# Nanobody replacements against a tRNA-intron lyase

The target was the tRNA-intron lyase of Hepatospora eriocheir.

Target sequence: MIDKQNSLKLVKDWIKSNNLYYTDGIKYGMDLLLYLDDPDKVHSTYGLIIYNEQITYEYLIALQRVCASCKKVLLIVKVGENEELEFLSVKRFNNL

Starting nanobody, numbered sequentially: QVQLQESGGGLVQAGGSLRLSCTYSGQTSGIAFMGWFRQAPGKERETVATILISVDNTQYADAVKGRFTISRDNAKDTVYLEMNSLKPEDTAVYYCASIGSLPKPSSKRNWGQGTQVTVSS

Predicted starting complex, target first:
């Protein structure tokens, strides 16, 4: 299991290497905001939170309400041991 | 490596419709996103639409919301862009691209060759 700081770096590197954009998500209680285009031209489309074992379903539901009010989609990002990213919705997280 | 092949571009009158197709092959396991991008003359390439494969979430640039639809046919390994109510401002070369689940440098093999869409008034 990769710790959170390393996971965050891998996600940031993944975003940059794919010509996508991110900003800090702390204002919304998230790790990152992900943009499909230049943040100066568009609003963010996804709110990202790095998976860890301490995250509760109730906390994710609260974040999902924040995302919905701001027209963002909440994604949970799980970084596997092979550094492969897995993107989950709140619904799919609950079904694990 | 993922190979991408676009088709379906052409000349169409304003208000018309086109459907672009992108067939993907090769090492297609581990694709996180597929997307359509466009580049008009004298402008930078911009995102048009994306689909996040694992959760079937689609996103659109504001300029195309309500007019364009991205979709995927898993059986045919094909992603589509249905373009309706086309405007002259939609004139561009349209590119398909894939984004893998592993952190790695961008590669020109993750882009198709592009297909020209021209919308006349």
């Amino acid at each position: 299991m990769i710790d959170k700081q390393n996971s965050l770096k891998l996600v940031k590197d993944w975003i940059k290497s794919n010509n996508l954009y991110y900003t800090d998500g702390i204002k919304y209680g998230m790790d990152l905001l992900l943009y499909l285009d230049d943040p100066d031209k568009v609003h963010s489309t996804y709110g990202l939170i790095i998976y860890n074992e301490q995250i509760t379903y109730e906390y994710l539901i609260a974040l999902q309400r924040v995302c919905a009010s701001c027209k963002k989609v909440l994604l949970i990002v799980k970084v596997g041991e092979n550094e492969e990213l897995e993107f989950l919705s709140v619904k799919r997280f609950n079904n694990l | 490596q993922v190979q991408l092949q676009e088709s379906g571009g052409g000349l169409v009158q304003a208000g018309g419709s086109l459907r672009l197709s992108c067939t993907y092959s090769g090492q297609t396991s581990g694709i996180a996103f597929m997307g359509w991008f466009r580049q008009a003359p004298g402008k930078e390439r911009e995102t048009v639409a994306t689909i996040l494969i694992s959760v079937d979430n689609t996103q659109y640039a504001d300029a195309v919301k309500g007019r364009f639809t991205i979709s995927r046919d898993n059986a045919k390994d094909t992603v589509y862009l249905e373009m309706n109510s086309l405007k002259p401002e939609d004139t561009a070369v349209y590119y398909c691209a894939s984004i893998g689940s592993l952190p790695k440098p961008s590669s020109k093999r993750n882009w198709g060759q592009g297909t020209q869409v021209t919308v006349s008034s």

All structures and binding effects described here were computed, and none was measured.

## 1. G100D/P103L/S107P

In the binder's CDR3, the backbone of G100 hydrogen-bonded to target W14, P103 lay against target L10 and W14, and S107 had no lasting contact. This variant was predicted to bind better than the starting design and became the running best.

D100 kept the backbone bond, and P107 grazed target S17 and N18. L103 extended its packing to target E83 and L85 and formed a backbone hydrogen bond with E83. Leucine, unlike proline, has a backbone NH to donate, which may have helped.

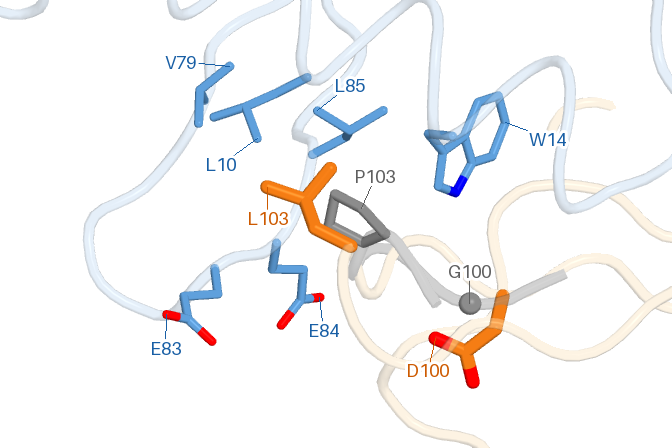
P103L and G100D near target L10, W14, E83 and L85, with old side chains gray, new ones orange and target residues blue. Each close-up shows one of several predicted models, with close polar atoms joined by dashes; the text follows the consensus of the predictions, so the two can differ.

## 2. G30R/I53V/K104R/R109I

Binder G30 in CDR1 and K104 in CDR3 brushed target E84 and E83, respectively. I53 in CDR2 had no steady partner, while R109 in CDR3 hydrogen-bonded to the target's N19 backbone. With these replacements, the predicted interaction was severely undermined.

No reliable pose emerged. Isoleucine cannot make arginine's side-chain hydrogen bond, so R109I was one possible cause.

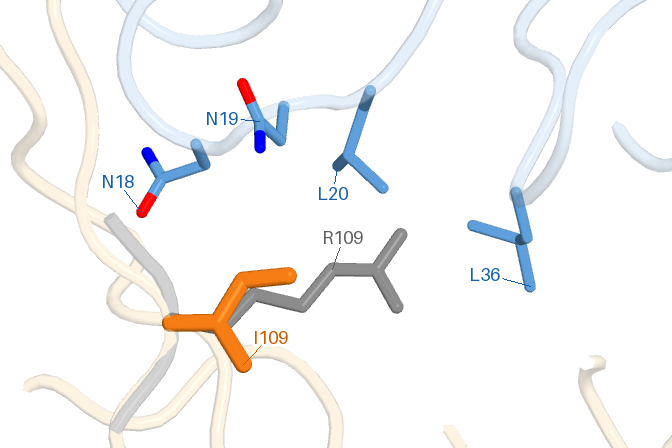
R109I overlaid on the earlier pose, near target N18, N19 and L20.

## 3. F33M/L102M/L103W

Binder F33 in CDR1 rested against target W14, L36 and Y46. L102 touched target E84, and L103 occupied the patch around target L10, W14 and L85. According to the model, these replacements greatly decreased binding.

The complex was too uncertain to interpret. Losing an aromatic ring at 33 or adding bulk at 103 could each have spoiled the fit.

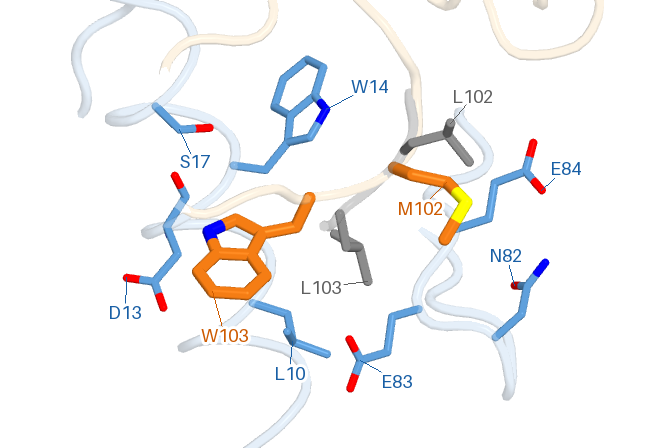
L103W and L102M near target L10, W14, E83 and E84.

## 4. S101R/L103G/K108R

In CDR3, S101 hydrogen-bonded to target E84 and paired backbones with target L85, L103 covered target L10 and W14, and K108 grazed target S17. The variant was a worse predicted binder than the running best.

R101 formed a salt bridge with target E84, and R108 remained peripheral. G103 kept its backbone bond but lost all packing, and binder R109 lost its hydrogen bond. The new charge pair apparently could not offset these losses.

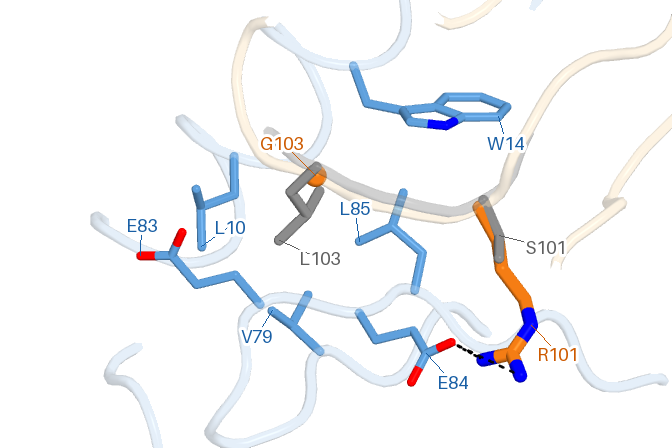
L103G and S101R near target L10, W14, E84 and L85.

## 5. S54L/L103I/K104Q

S54 in CDR2 hydrogen-bonded to the target's F87 backbone and, through its own backbone, to target R92. Binder L103 sat against target W14 and L85, and K104 skimmed target E83. Once these replacements were made, the modelled interaction was much weaker.

The binder could not be placed with confidence. Losing the serine hydroxyl may have mattered, as may isoleucine's branching close to the backbone.

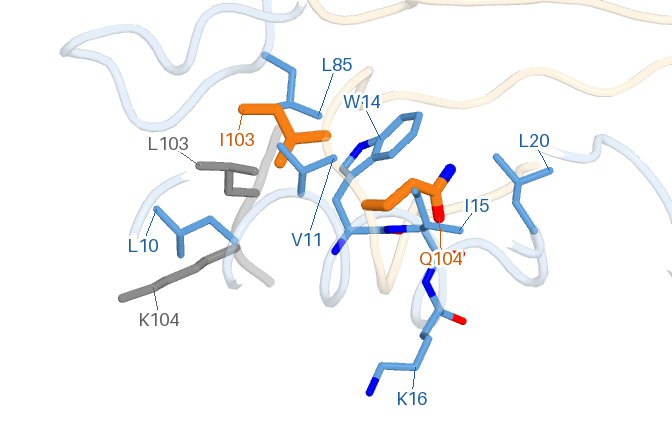
L103I and K104Q overlaid on the earlier pose, near target L10, W14 and L85.

## 6. T50I/I99S/S101N/R109Y

T50 in CDR2 touched target L36, and I99 in CDR3 nestled against target W14, N18 and L20. Binder S101 bonded to target E84 and L85, and R109 to target N19. The model indicated a large decrease in binding.

I50 still touched target L36, N101 kept the bonds to target E84 and L85, and Y109 lay against target S17 and N18. S99 hydrogen-bonded to target N18 but gave up its packing, while binder F33 lost target L36 and Y46. Polar contacts seemed a poor exchange for hydrophobic burial.

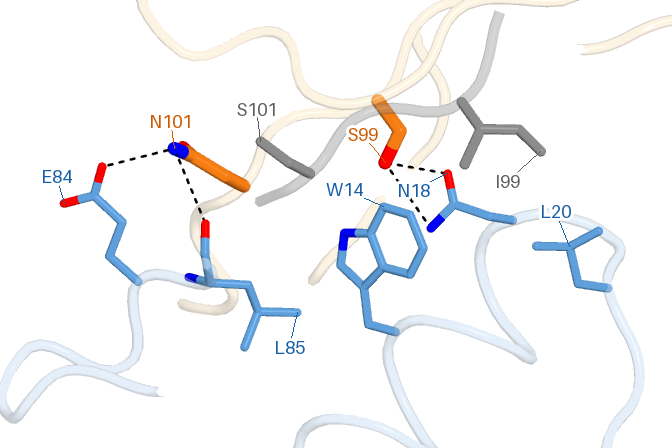
S101N and I99S near target W14, N18, L20, E84 and L85.

## 7. G30R/D100G/L102N/K104R

Binder G30 and K104 lay at the fringes of target E84 and E83. D100 bonded through its backbone to target W14, and L102 leaned on target E84. This variant was predicted to be a better binder and became the running best.

R30 formed a salt bridge with target E84 and hydrogen bonds to the target's N82 and E83 backbone, while R104 paired with target E83. The restored G100 kept its backbone bond, and N102 made only glancing contacts. Adding arginines and removing an aspartate plausibly suited this acidic patch.

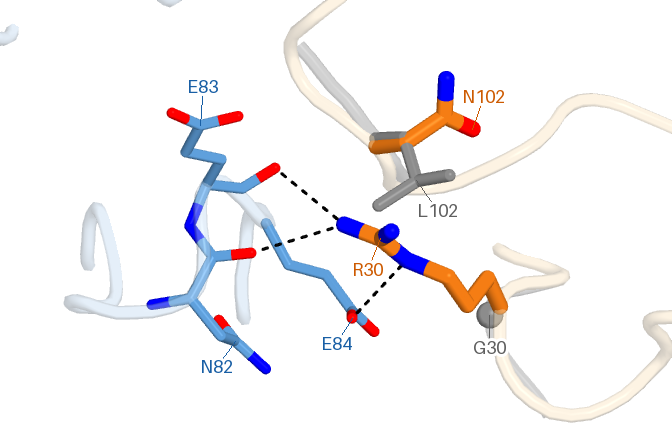
L102N and G30R near target N82, E83 and E84.

## 8. S54A/S101H/L103I/S106T

Binder S54 and S101 hydrogen-bonded along the target strand running from E84 to F87. L103 packed beside target W14, and S106 in CDR3 grazed target S17. With these replacements, the predicted interaction was badly weakened.

I103 retained leucine's contacts, and T106 settled against target S17. A54 lost both hydrogen bonds. H101 still bonded to the target's L85 backbone but lost the backbone pairing and the bond to E84. Small hydroxyl-bearing residues therefore seemed well suited to this strand.

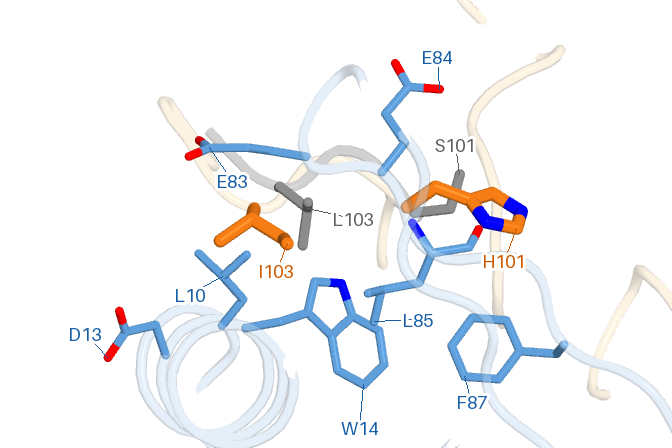
L103I and S101H near target W14, E84, L85 and F87.

## 9. R30S/A32N/L52I

In CDR1, R30 paired with target E84, and A32 brushed target W14 and F87. L52 in CDR2 packed among target Y46, L75 and F87. According to the model, binding fell sharply.

S30 had no steady contact, N32 only grazed target F87, and I52 kept the same partners. Binder F33 again lost target L36 and Y46, so disturbed packing around CDR1 may have contributed.

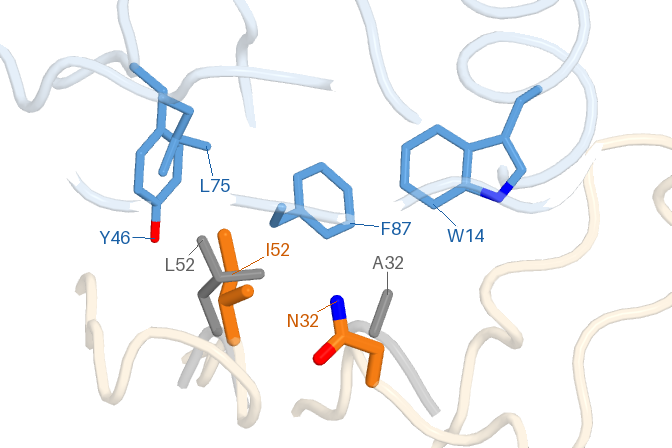
L52I and A32N near target W14, Y46, L75 and F87.

## 10. A32M/S101E/R109Y

Binder A32 sat near target W14 and F87, S101 bonded to target E84 and L85, and R109 bonded to the target's N18 and N19 backbone. The variant was a far worse predicted binder than the running best.

No dependable pose was found. Glutamate at 101 would have faced the like charge of target E84, one plausible source of trouble.

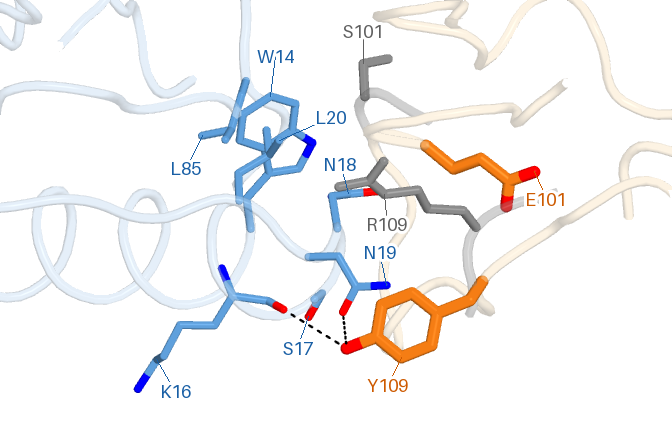
R109Y and S101E near target N18, N19 and L85.

## 11. R30I/V55S/N102W

Binder R30 held target E84, V55 in CDR2 rested on target L88 and S89, and N102 made only faint contacts. Once these replacements were made, the computed interaction was greatly undermined.

W102 packed against target E84 and bonded through its backbone to target W14, but I30 only grazed the target and S55 lost contact. Binder F33 lost target W14, and both L52 and S54 lost contacts with target F87, suggesting that the interface had loosened widely.

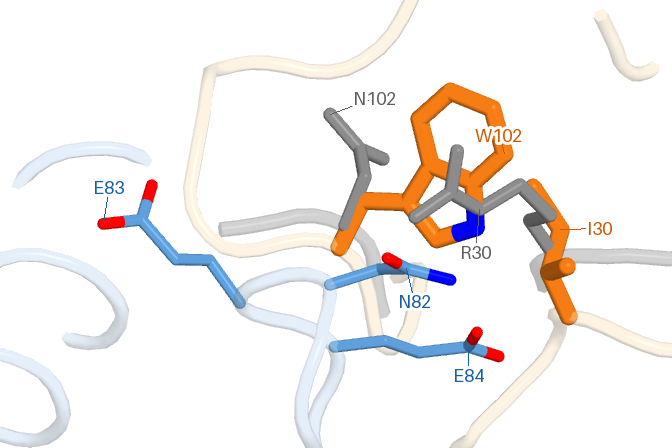
N102W and R30I near target N82, E83 and E84.

## 12. L52R/S101I/L103H

Binder L52 lay against target Y46, L75 and F87, L103 against target L10, W14 and L85, and S101 hydrogen-bonded to target E84. The model showed a steep decrease in binding.

The pose was unresolved. Polar side chains on hydrophobic patches, together with a nonpolar one beside a glutamate, probably mismatched the surface.

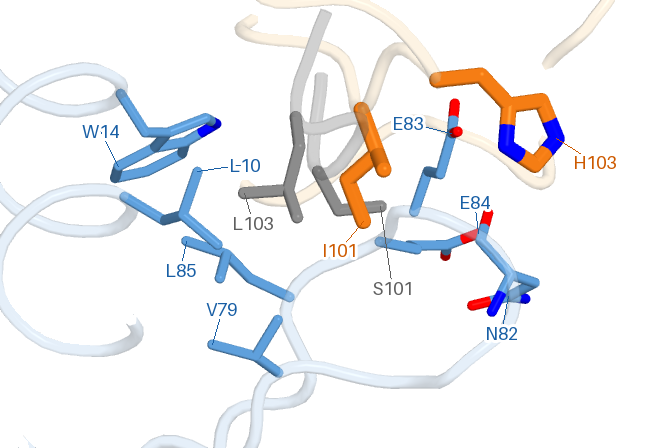
L103H and S101I overlaid on the earlier pose, near target L10, W14, E84 and L85.

## 13. T50S/N57R/I99E/R109V

In CDR2, T50 touched target L36, while N57 hydrogen-bonded to target Y46 and touched V73. Binder I99 covered target W14 and L20, and R109 bonded to target N18 and N19. The variant was predicted to bind far worse than the running best.

No trustworthy complex emerged. Burying a charge at 99 could have been costly, and valine at 109 offered no side-chain hydrogen bond.

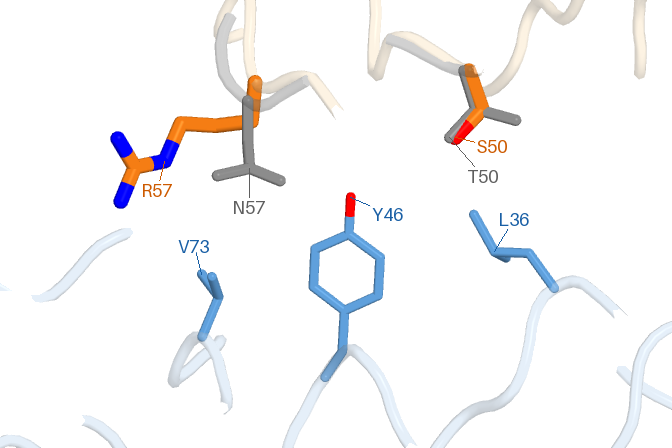
N57R and T50S overlaid on the earlier pose, near target L36, Y46 and V73.

## 14. I53V/D56N/R109T

I53 and D56 in CDR2 had no steady target contact, while binder R109 bonded to the target's N18 and N19 backbone. With these replacements, the predicted interaction was strengthened, and the variant became the running best.

V53 and N56 remained out of contact. T109 hydrogen-bonded to both the backbone and side chain of target N18. Binder A32 settled against target W14, and framework T47 gained bonds to target L36 and D37. A short polar residue may have suited this helix end, though the CDR2 replacements could have acted indirectly.

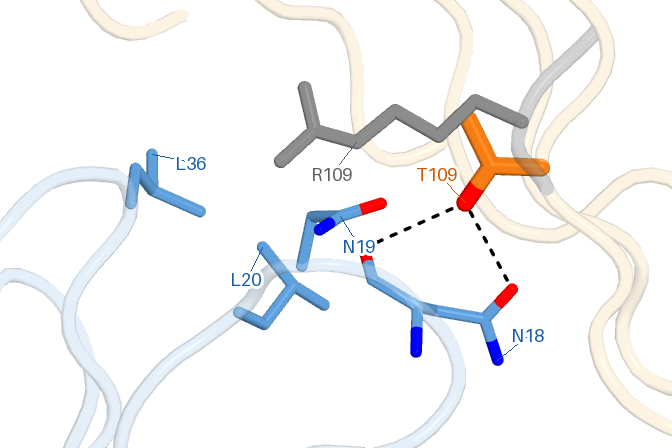
R109T near target N18, N19 and L20.

## 15. S54W/N57I/I99M/S106T

Binder S54 hydrogen-bonded to target F87 and R92, and N57 to target Y46. I99 packed against target W14, N18 and L20, and S106 skimmed target S17. According to the model, these replacements greatly reduced binding.

The binder's position was uncertain. Hydrophobic residues at 54 and 57 could not have reproduced the original side-chain hydrogen bonds, a possible explanation.

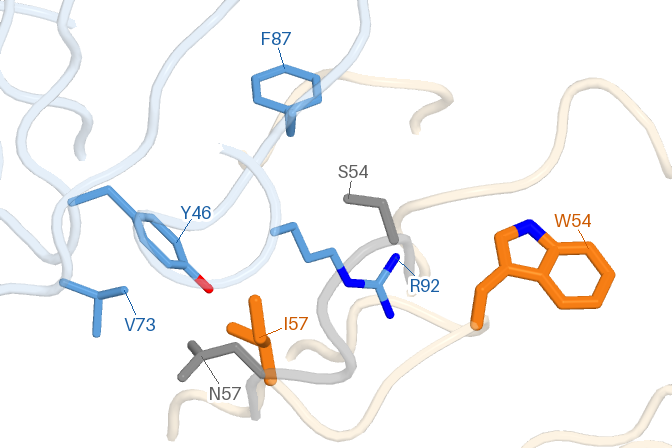
N57I and S54W overlaid on the earlier pose, near target Y46, F87 and R92.

## 16. G100N/L103F/R104Y

Binder G100 bonded to target W14, L103 packed against target W14, E83 and L85, and R104 formed a salt bridge with target E83. The variant was a much worse predicted binder than the running best.

N100 kept the backbone bond, and F103 additionally reached target L10, V79 and E84. Y104 traded its salt bridge for packing on target L10, while binder A32 lost target W14 and R30 lost target N82. The larger rings may have displaced neighboring contacts.

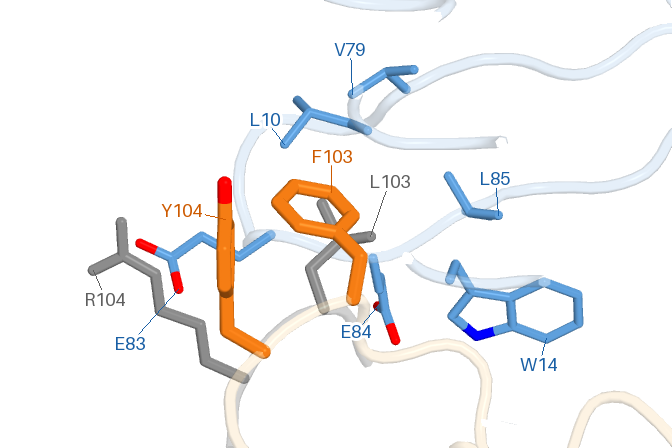
L103F and R104Y near target L10, W14, V79 and E83.

## 17. F33R/V55I/S101E

Binder F33 lay against target W14, L36 and Y46, V55 touched target L88 and S89, and S101 bonded to target E84 and L85. Once these replacements were made, the modelled interaction was severely weakened.

No pose could be trusted. A charge amid hydrophobic residues at 33 and repulsion from target E84 at 101 were both plausible causes.

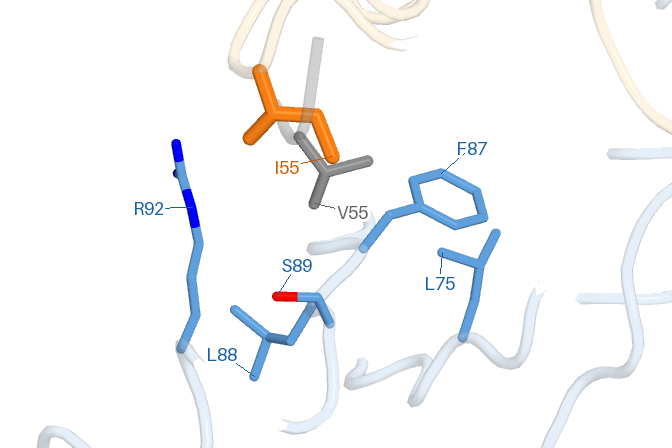
V55I overlaid on the earlier pose, near target F87, L88 and S89.

## 18. R30S/V55I/P107K

Binder R30 paired with target E84, V55 rested on target L88 and S89, and P107 grazed target S17. According to the model, binding was about unchanged, and the running best was retained.

S30 and binder N102 both hydrogen-bonded to target E84, perhaps compensating for the lost salt bridge. I55 kept only target S89, and K107 had no steady contact. This tolerance suggested that R30S and V55I did not alone explain the losses in variants 9 and 17.

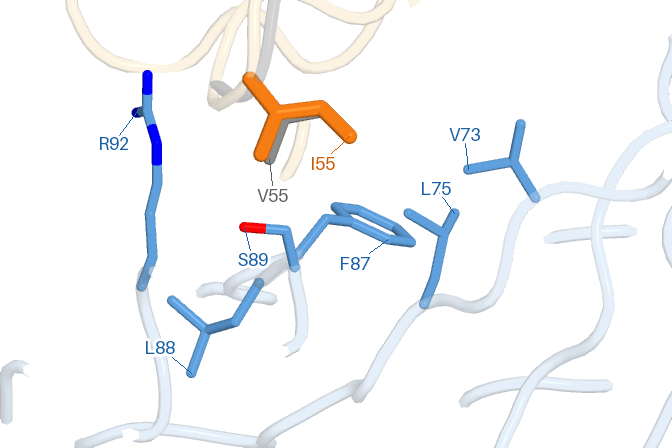
V55I near target F87, L88 and S89.

## 19. L52Q/L103I/S106A

Binder L52 sat among target Y46, L75 and F87, L103 lay against target W14, E83 and L85, and S106 brushed target S17. The variant was predicted to be a far worse binder than the running best.

It yielded no reliable complex. Polar glutamine probably suited the hydrophobic patch at 52 poorly, although L103I also recurred in variants that fared badly.

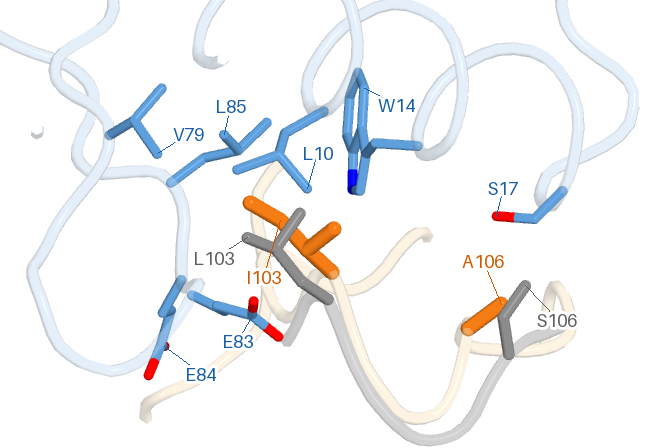
L103I and S106A near target W14, S17, E83 and L85.

## What the predictions favored

Variant 14 was the overall best. It carried G30R/I53V/D56N/L102N/P103L/K104R/S107P/R109T, had a confidently modelled interface, and was predicted to bind far better than the start.

Final sequence: QVQLQESGGGLVQAGGSLRLSCTYSGQTSRIAFMGWFRQAPGKERETVATILVSVNNTQYADAVKGRFTISRDNAKDTVYLEMNSLKPEDTAVYYCASIGSNLRPSPKTNWGQGTQVTVSS

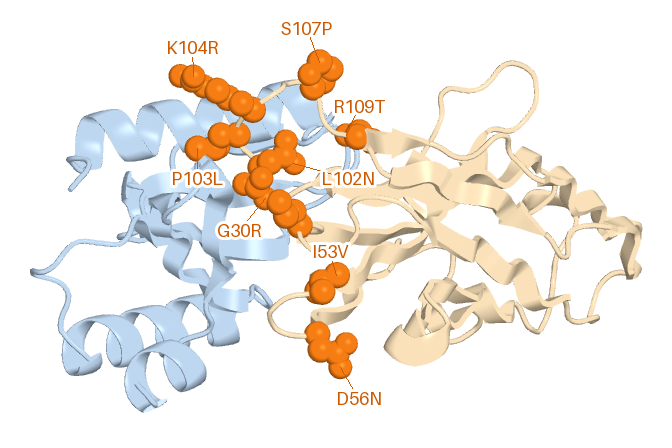
The final complex, with the target pale blue, the binder pale orange and side chains that differ from the start as orange spheres.

Because replacements always came in groups, preferences at single positions were inferences. The predictions favored a hydrophobic core: binder F33 against target W14, L36 and Y46, L52 against target Y46, L75 and F87, I99 against target W14 and L20, and L103 against target W14 and L85. Every variant that moved away from one of these residues fared worse, even with another hydrophobic side chain.

Around that core, they favored small polar binder residues: S54 at target F87, N57 at target Y46, S101 at target E84 and L85, and T109 at target N18, with framework T47 bonding to target L36 and D37. Arginines at binder 30 and 104 complemented target E84 and E83, although one variant tolerated serine at 30.

The predictions argued against charged or polar residues in the core, aromatic bulk or glycine at binder 103, glutamate at 101, and giving up the serine hydroxyls at 54 and 101.